# Tuning a nanobody against a barstar-domain protein

The target, a barstar (barnase inhibitor) domain-containing protein from Bacillota: MEERQIVLDFTGCKYITEVHWRIRDTFHFPGFYGENLDALWDMGCDYIGSWKPETTTAIIIRGVYQLPKDIREYFLDKIMGVFYDIENFYKDFKIKVRFKIKD

The starting nanobody, numbered sequentially like the target: QVQLQESGGGLVQAGGSLRLSCAASGNISTLKNAGWYRQAPGKEREFVAGIHGDILNYADSVKGRFTISRDNAKNTVYLQMNSLKPEDTAVYYCAALDPSLRKGYWGQGTQVTVSS

This is the structural model for those sequences.
Amino acid sequence: MEERQIVLDFTGCKYITEVHWRIRDTFHFPGFYGENLDALWDMGCDYIGSWKPETTTAIIIRGVYQLPKDIREYFLDKIMGVFYDIENFYKDFKIKVRFKIKD
Amino acid sequence: QVQLQESGGGLVQAGGSLRLSCAASGNISTLKNAGWYRQAPGKEREFVAGIHGDILNYADSVKGRFTISRDNAKNTVYLQMNSLKPEDTAVYYCAALDPSLRKGYWGQGTQVTVSS
């Protein structure tokens, strides 16, 4: 079984748009990415997981404690909610994706 | 509501070919994330082939023999199966991921039987 590790690092981000840029660049979303929760869901379903079921994708998230308080709270409440929805969405098709904050 | 309907299954001799079709109806506008799975008796459903965006993926057991394709104008996904082997015998299921409806869909399945 193959494991693909991806580091999603928010160190140095001061604005929510920078958080979206780090996500876009880390997962190689197309340039028309809309930088909102619906866009994150749509692009995440296309680009984060692998259709190869023998491949586990582990996303290691860093720099969350270093985010400004309002952005950190939004990230933990809303963006992580979308990430967990993506995890569950893929599980119905035996595609393994796992998000883990390691600060 | 989105419905997925498979067709093209049947009985074929080893070495032969079949083309499966999966047609989508309802509010789904484009099958950008779709794939094929199969389930042999007594086994778990397994991935065969998938399309997401422009990226194609295949299970190792079918690489070089099966081809997935999509016709966006017809909202249809195809599985061309060549050089069929008895171990390809299974019920083949179409699957589609519709992020706008936040839901994935399964078809009812079509039987493929490959005789020796």
């Amino acid at each position: 079984m193959e494991e693909r590790q991806i580091v999603l690092d928010f160190t140095g981000c001061k604005y929510i748009t920078e958080v979206h840029w780090r996500i876009r660049d880390t997962f190689h979303f197309p340039g028309f990415y809309g930088e909102n929760l619906d866009a994150l869901w749509d692009m995440g379903c296309d680009y984060i997981g692998s259709w190869k079921p023998e491949t586990t994708t582990a996303i290691i998230i860093r720099g969350v404690y270093q985010l400004p308080k309002d952005i950190r709270e939004y990230f933990l409440d809303k963006i992580m909610g979308v990430f967990y929805d993506i995890e569950n969405f893929y599980k119905d098709f035996k595609i393994k994706v796992r998000f883990k904050i390691k600060d | 509501q989105v419905q997925l309907q498979e067709s093209g299954g049947g009985l074929v001799q080893a070495g032969g070919s079949l083309r499966l079709s999966c047609a989508a109806s309802g509010n789904i506008s484009t099958l950008k994330n779709a794939g094929w799975y199969r389930q042999a008796p007594g086994k778990e459903r397994e991935f065969v082939a998938g399309i997401h965006g422009d990226i194609l993926n295949y299970a190792d057991s079918v690489k070089g023999r099966f081809t997935i394709s999509r016709d966006n104008a017809k909202n249809t996904v195809y599985l061309q199966m060549n050089s069929l082997k008895p171990e390809d015998t299974a019920v083949y299921y179409c699957a589609a991921l519709d992020p706008s409806l936040r839901k994935g869909y399964w078809g009812q399945g079509t039987q493929v039987t490959v005789s020796s």

The site combined the target's helical residues Asp38, Trp41, Cys45, Asp46 and Phe89 with loops carrying Trp51 and Phe93. The nanobody's CDR1 and CDR2 met Asp46, while CDR3 and the framework covered the aromatics. All structures and binding effects here are computed predictions, not experimental findings.

Each variant was compared with its parent, the best design so far. Swapped residues are always the nanobody's, and their contact partners the target's.

## 1. Positions 34 and 104

Ala34 to Asp (CDR1) came with Gly104 to Val (CDR3). The alanine had grazed the target's Trp51, the glycine its Phe89 and Phe93. Predicted affinity decreased sharply, and no reliable complex emerged. A buried charge or crowding against the rings could have been responsible.

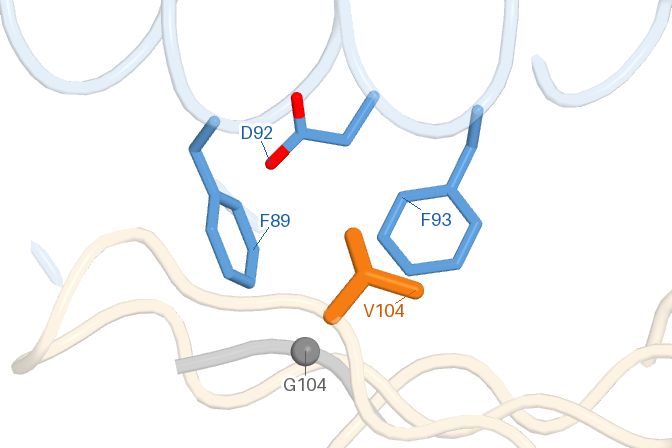
Gly104 to Val laid onto the parent's pose near Phe89 and Phe93, with the old residue gray, the new orange and target residues blue. In every panel, a dashed line is a polar contact in that particular model; the text follows the consensus of the predictions, so the two can differ.

## 2. Position 53

Gly53 to Arg changed a CDR2 residue with no stable target contact. The swap was predicted to strengthen binding and was kept. Arg53 packed against the target's Asp46 and Tyr47 and hydrogen-bonded to the Asp46 backbone, while the nanobody's Asn57 gained a backbone partner in Trp51. A long, positive side chain plausibly suited this acidic spot.

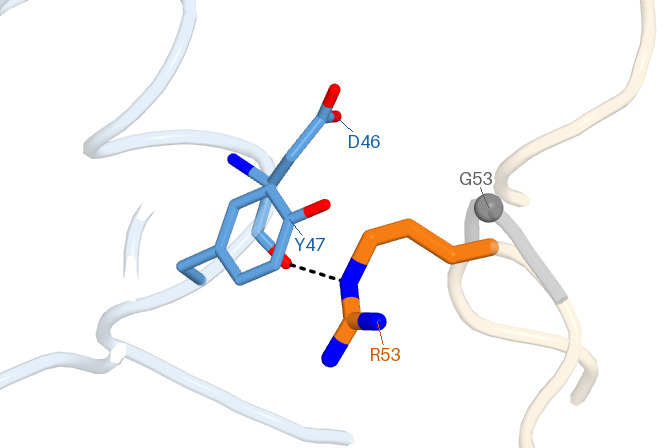
Gly53 to Arg beside target Asp46 and Tyr47.

## 3. Position 104

Gly104, still skimming the target's Phe89 and Phe93, went to Lys. This alone was predicted to weaken binding greatly, leaving no trustworthy pose. There was probably little room for a long, charged side chain beside those rings.

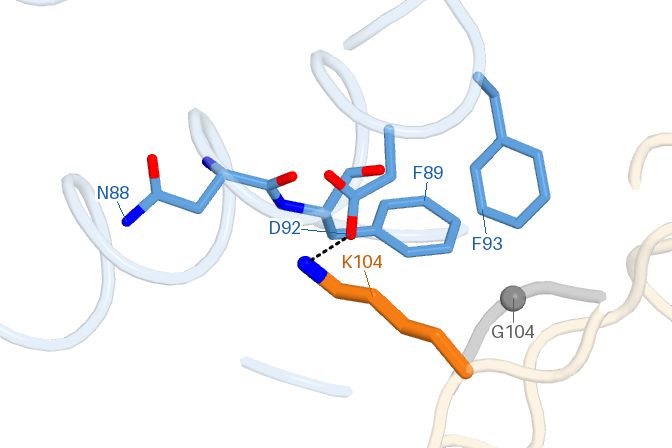
Gly104 to Lys near target Phe89, Asp92 and Phe93.

## 4. Positions 102 and 104

Gly104 to Asn, beside the same rings, joined Arg102 to Lys in CDR3. The arginine had salt-bridged to the target's Asp38 and leaned on Trp41. Predicted affinity decreased. Asn104 packed against both phenylalanines and hydrogen-bonded to the Phe89 backbone, but Lys102 kept only Trp41. The lost salt bridge may have outweighed the gains.

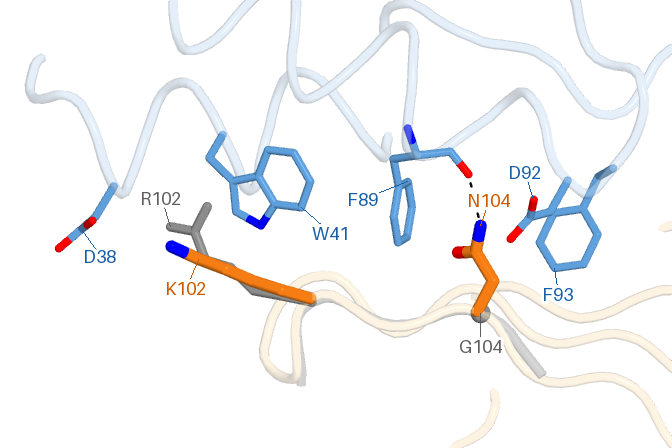
Gly104 to Asn and Arg102 to Lys, with target Asp38, Trp41, Phe89 and Phe93.

## 5. Positions 57, 95 and 104

The swaps were Asn57 to Leu, Ala95 to Phe and Gly104 to Phe. Asn57 had held the target's Trp51 by packing and a hydrogen bond; the other two bordered Phe93. Predicted affinity fell steeply, without a dependable pose. Leucine cannot make that side-chain hydrogen bond, and the added rings may have overfilled the space.

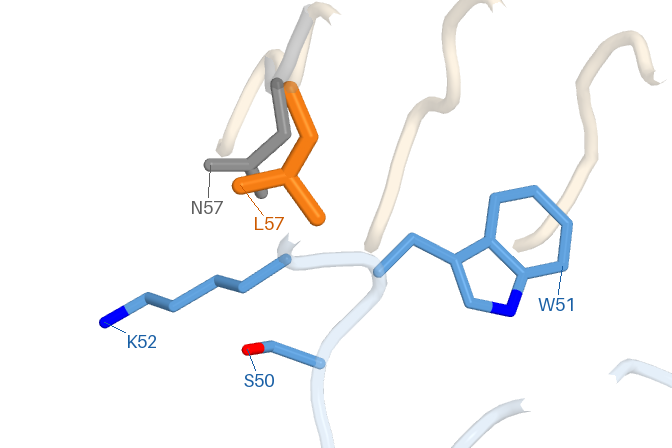
Asn57 to Leu laid onto the parent's pose, near target Ser50, Trp51 and Lys52.

## 6. Positions 53, 58 and 96

Arg53 to Asp replaced the partner of the target's Asp46 and Tyr47. Tyr58 to His and Ala96 to Leu changed residues brushing its Pro53 and Phe93, respectively. Together they were predicted to weaken binding. Asp53 only grazed Tyr47, and the other two had no stable contact. Repulsion from Asp46 was a plausible contributor.

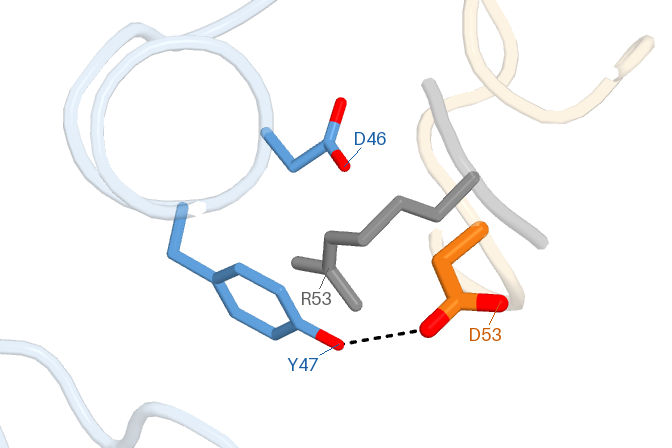
Arg53 to Asp beside target Asp46 and Tyr47.

## 7. Positions 33 and 99

Asn33 to Trp (CDR1) was paired with Pro99 to Ile (CDR3). Asn33 had hydrogen-bonded to the target's Asp46; Pro99 had touched Cys45 and bonded through its backbone to Trp41. Predicted affinity increased, making this the parent.

Trp33 packed against the target's Gly49 and Ile95 and hydrogen-bonded to the Gly49 backbone. Ile99 kept proline's contacts and added packing against Trp41. The nanobody's His52 gained a hydrogen bond to Asp46 as Lys32 lost its salt bridge there. Either swap may have helped by covering more nonpolar surface.

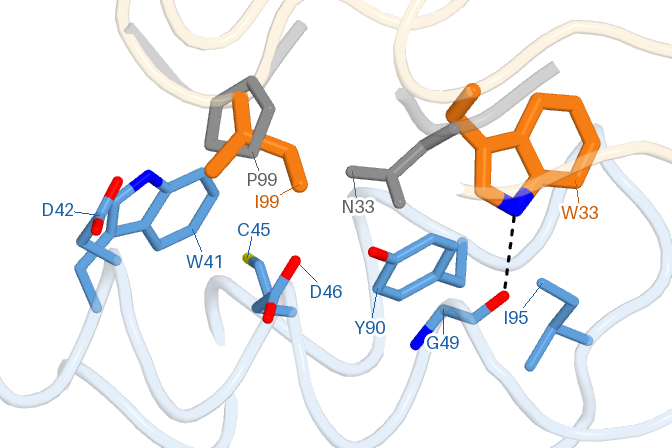
Pro99 to Ile and Asn33 to Trp, with target Trp41, Cys45, Gly49 and Ile95.

## 8. Positions 53 and 104

Arg53, by now salt-bridged to the target's Asp46, went to Leu, and Gly104, by the phenylalanines, to Ala. The pair was predicted to weaken binding. Ala104 packed against Phe93, but Leu53 lost contact. Although the nanobody's Lys32 regained Asp46, that apparently did not compensate.

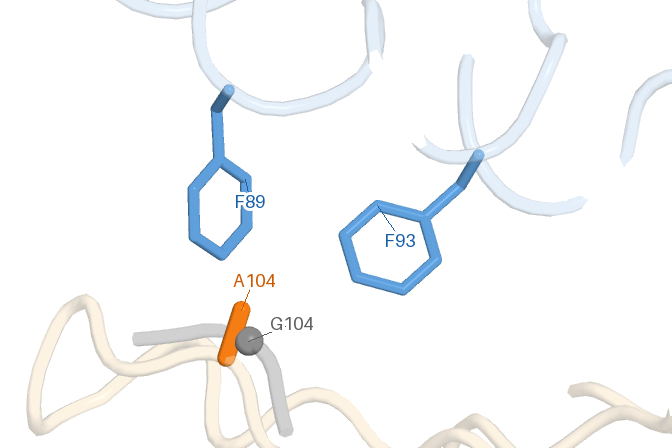
Gly104 to Ala beside target Phe89 and Phe93.

## 9. Positions 58 and 105

Tyr58 to Met (CDR2) accompanied Tyr105 to Arg (CDR3). The tyrosines had only brushed the target's Lys52 and Phe93, respectively. Predicted affinity dropped sharply, with no credible complex. Such faint contacts did not explain it; the rings may have supported the nanobody's own structure.

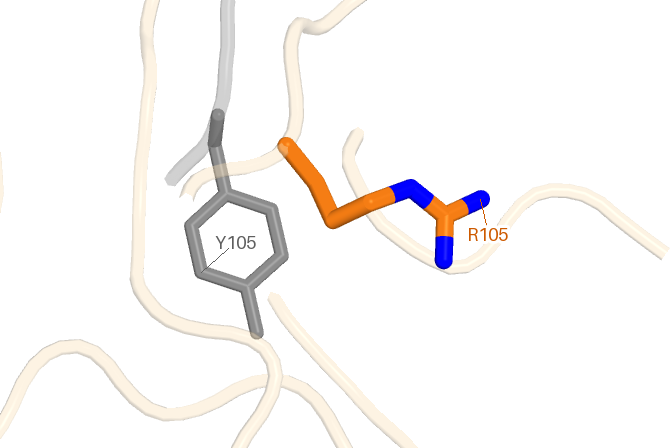
Tyr105 to Arg, with no target residue close enough to draw.

## 10. Positions 95, 99 and 103

CDR3 received Ala95 to Pro, Ile99 to Phe and Lys103 to Ile. The old residues had met the target's Phe93, its Trp41 and Cys45, and, faintly, its Phe89, in that order. A large decrease in affinity was predicted. Phe99 traded packing on Trp41 for Asp46 and Phe89, while the other two kept their partners. The ring may have fitted poorly, or proline may have strained the loop's base.

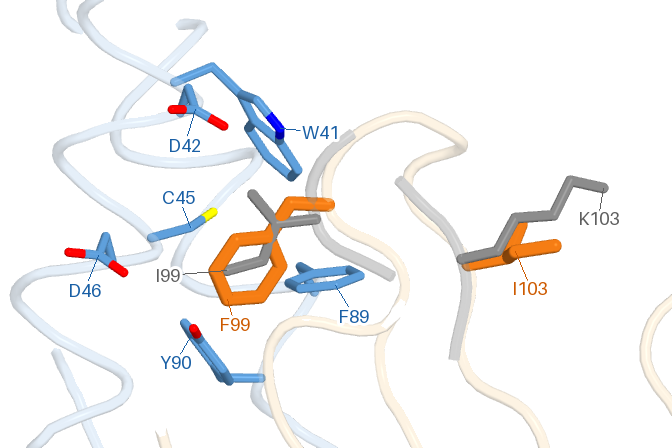
Ile99 to Phe and Lys103 to Ile, with target Trp41, Cys45, Asp46 and Phe89.

## 11. Positions 53 and 100

Arg53 to Lys changed the partner of the target's Asp46, and Ser100 to Thr a residue skimming Asp42. Predicted affinity was essentially unchanged, so the parent stayed. Thr100 had no stable contact, but Lys53 preserved the salt bridge, suggesting that positive charge was what counted there.

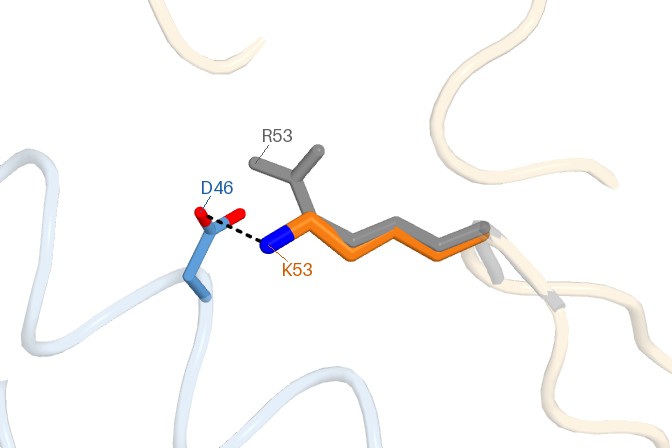
Arg53 to Lys beside target Asp46.

## 12. Positions 99 and 102

Ile99 to Thr and Arg102 to Asn replaced two residues resting on the target's Trp41, the arginine also pairing with Asp38. They were predicted to weaken binding severely, and no pose was convincing. Losing nonpolar bulk and charge together probably undid this anchor.

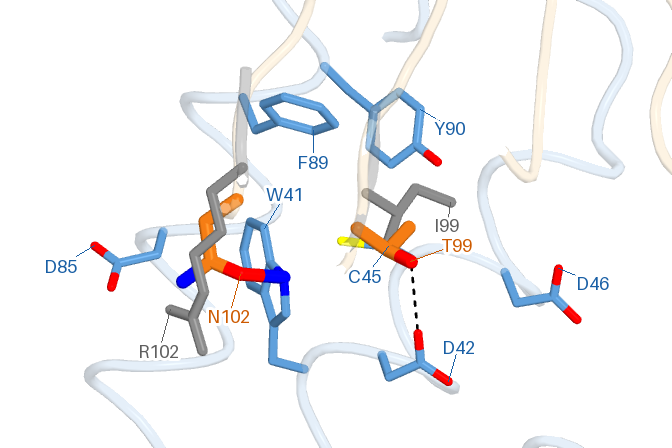
Ile99 to Thr and Arg102 to Asn near target Trp41, Asp42 and Cys45.

## 13. Positions 58 and 102

Tyr58, grazing the target's Lys52, went to Phe, as did Arg102, the partner of Asp38 and Trp41. Predicted affinity plunged, again without a reliable pose. Phenylalanine cannot form a salt bridge, which made position 102 the likelier cause, though neither swap was tested alone.

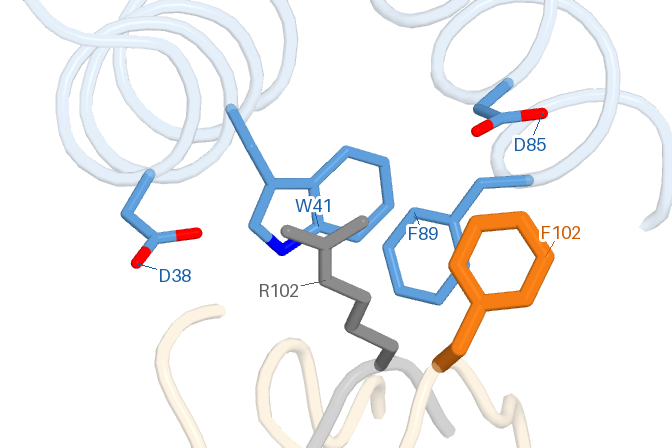
Arg102 to Phe near target Asp38 and Trp41.

## 14. Positions 97 and 103

Leu97 to Thr came with Lys103 to Glu. In CDR3, the leucine had packed against the target's Phe89, Tyr90 and Phe93, while the lysine brushed Phe89. Predicted binding held about level, and the parent remained. Thr97 kept both phenylalanines and Glu103 stayed peripheral, so both positions seemed fairly tolerant.

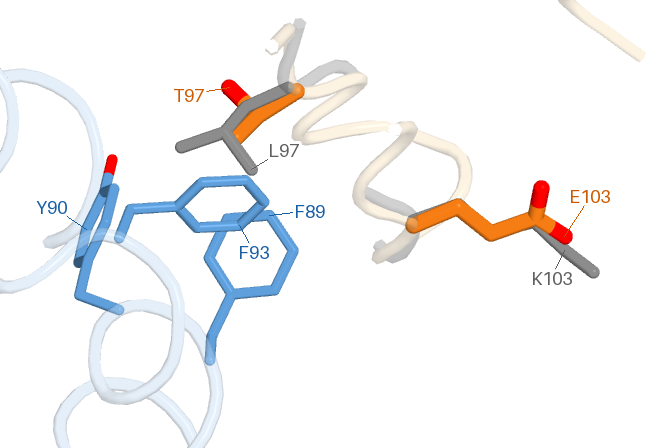
Leu97 to Thr and Lys103 to Glu, with target Phe89, Tyr90 and Phe93.

## 15. Positions 31, 32 and 97

Leu31 to Phe and Lys32 to Asn changed CDR1 residues then lacking stable contacts, and Leu97 to Thr returned at the aromatic cluster. The trio was predicted to strengthen binding and was carried forward. Asn32 hydrogen-bonded to the target's Tyr90, Thr97 held Phe89 and Phe93, and Phe31 stayed clear. The nanobody's Trp33 traded Gly49 for Phe93. The smaller threonine may have made room for the new hydrogen bond.

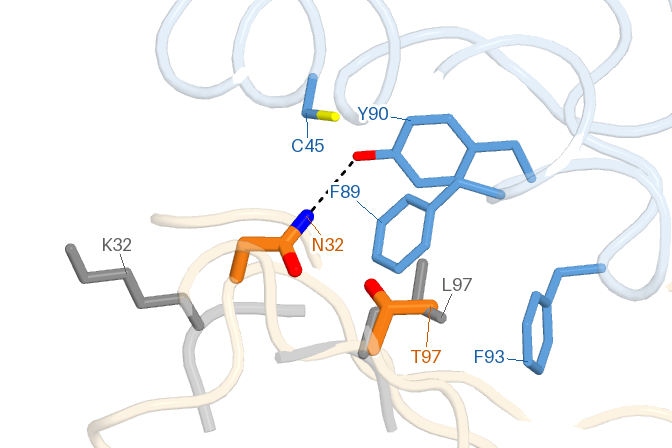
Leu97 to Thr and Lys32 to Asn, with target Phe89, Tyr90 and Phe93.

## 16. Positions 55 and 97

Ile55, skimming the target's Ser50 from CDR2, went to Thr, and Thr97, against Phe89 and Phe93, to Val. Predicted affinity decreased. Both kept their partners, but the nanobody's Asn32 lost Tyr90 and its Trp33 lost Phe93. The threonine hydroxyl may have helped position CDR1.

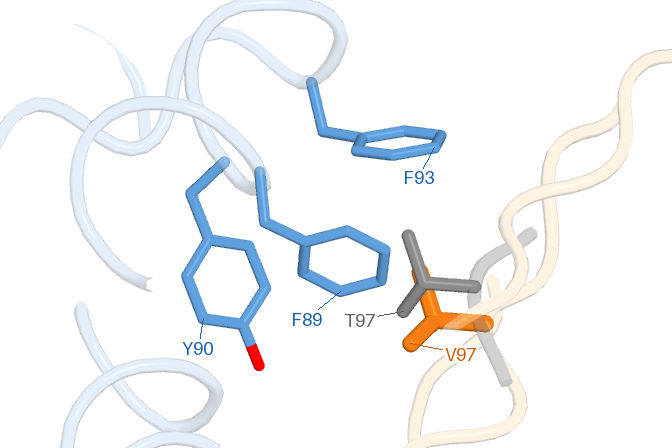
Thr97 to Val beside target Phe89, Tyr90 and Phe93.

## 17. Positions 33 and 34

Trp33 to Tyr changed the ring lying on the target's Phe93 and Ile95; Ala34 to Leu changed a neighbor without stable contacts. Predicted affinity increased, and both were kept. Tyr33 retained only Ile95, Leu34 made no steady contact, and the nanobody's His52 gained a hydrogen bond to the Gly49 backbone. These contacts only partly explained the gain; internal packing may have contributed.

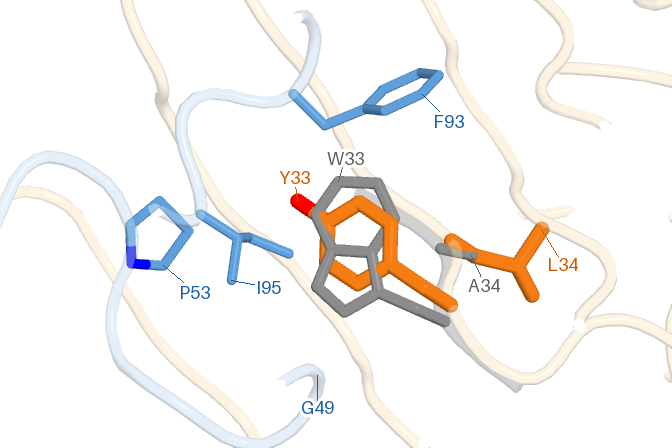
Trp33 to Tyr and Ala34 to Leu, with target Gly49, Phe93 and Ile95.

## What the predictions favor

Variant 17 was the best design, with a confidently modelled interface and predicted binding far stronger than the start's. It carried Phe31, Asn32, Tyr33, Leu34, Arg53, Thr97 and Ile99.

Its sequence: QVQLQESGGGLVQAGGSLRLSCAASGNISTFNYLGWYRQAPGKEREFVAGIHRDILNYADSVKGRFTISRDNAKNTVYLQMNSLKPEDTAVYYCAATDISLRKGYWGQGTQVTVSS

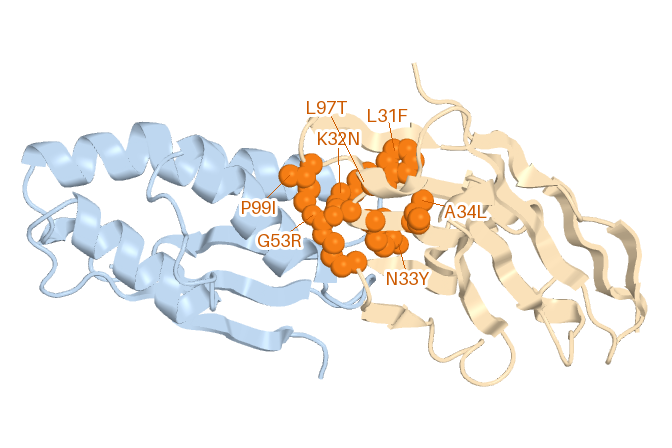
The final complex, target pale blue and nanobody pale orange, with changed side chains as orange spheres.

The predictions favored positive charge facing the target's acids: Arg or Lys at 53 for Asp46, and Arg at 102 for Asp38 and Trp41. They also favored Ile at 99 against Trp41 and Cys45, an aromatic at 33 against Ile95, and Asn32 reaching Tyr90, though these arrived in combinations. His52 and Asn57 supplied hydrogen bonds around the target's Asp46 to Ser50.

The target's Phe93 suited compact CDR3 residues, Ala95 and Thr97, flanked by framework Tyr37 and Trp106. The changes to avoid were acidic or nonpolar replacements for Arg53, loss of Arg102, and added bulk at Gly104. Every variant altering one of those last two positions, or Tyr58, had lower predicted affinity, although only Gly104 to Lys was tested alone.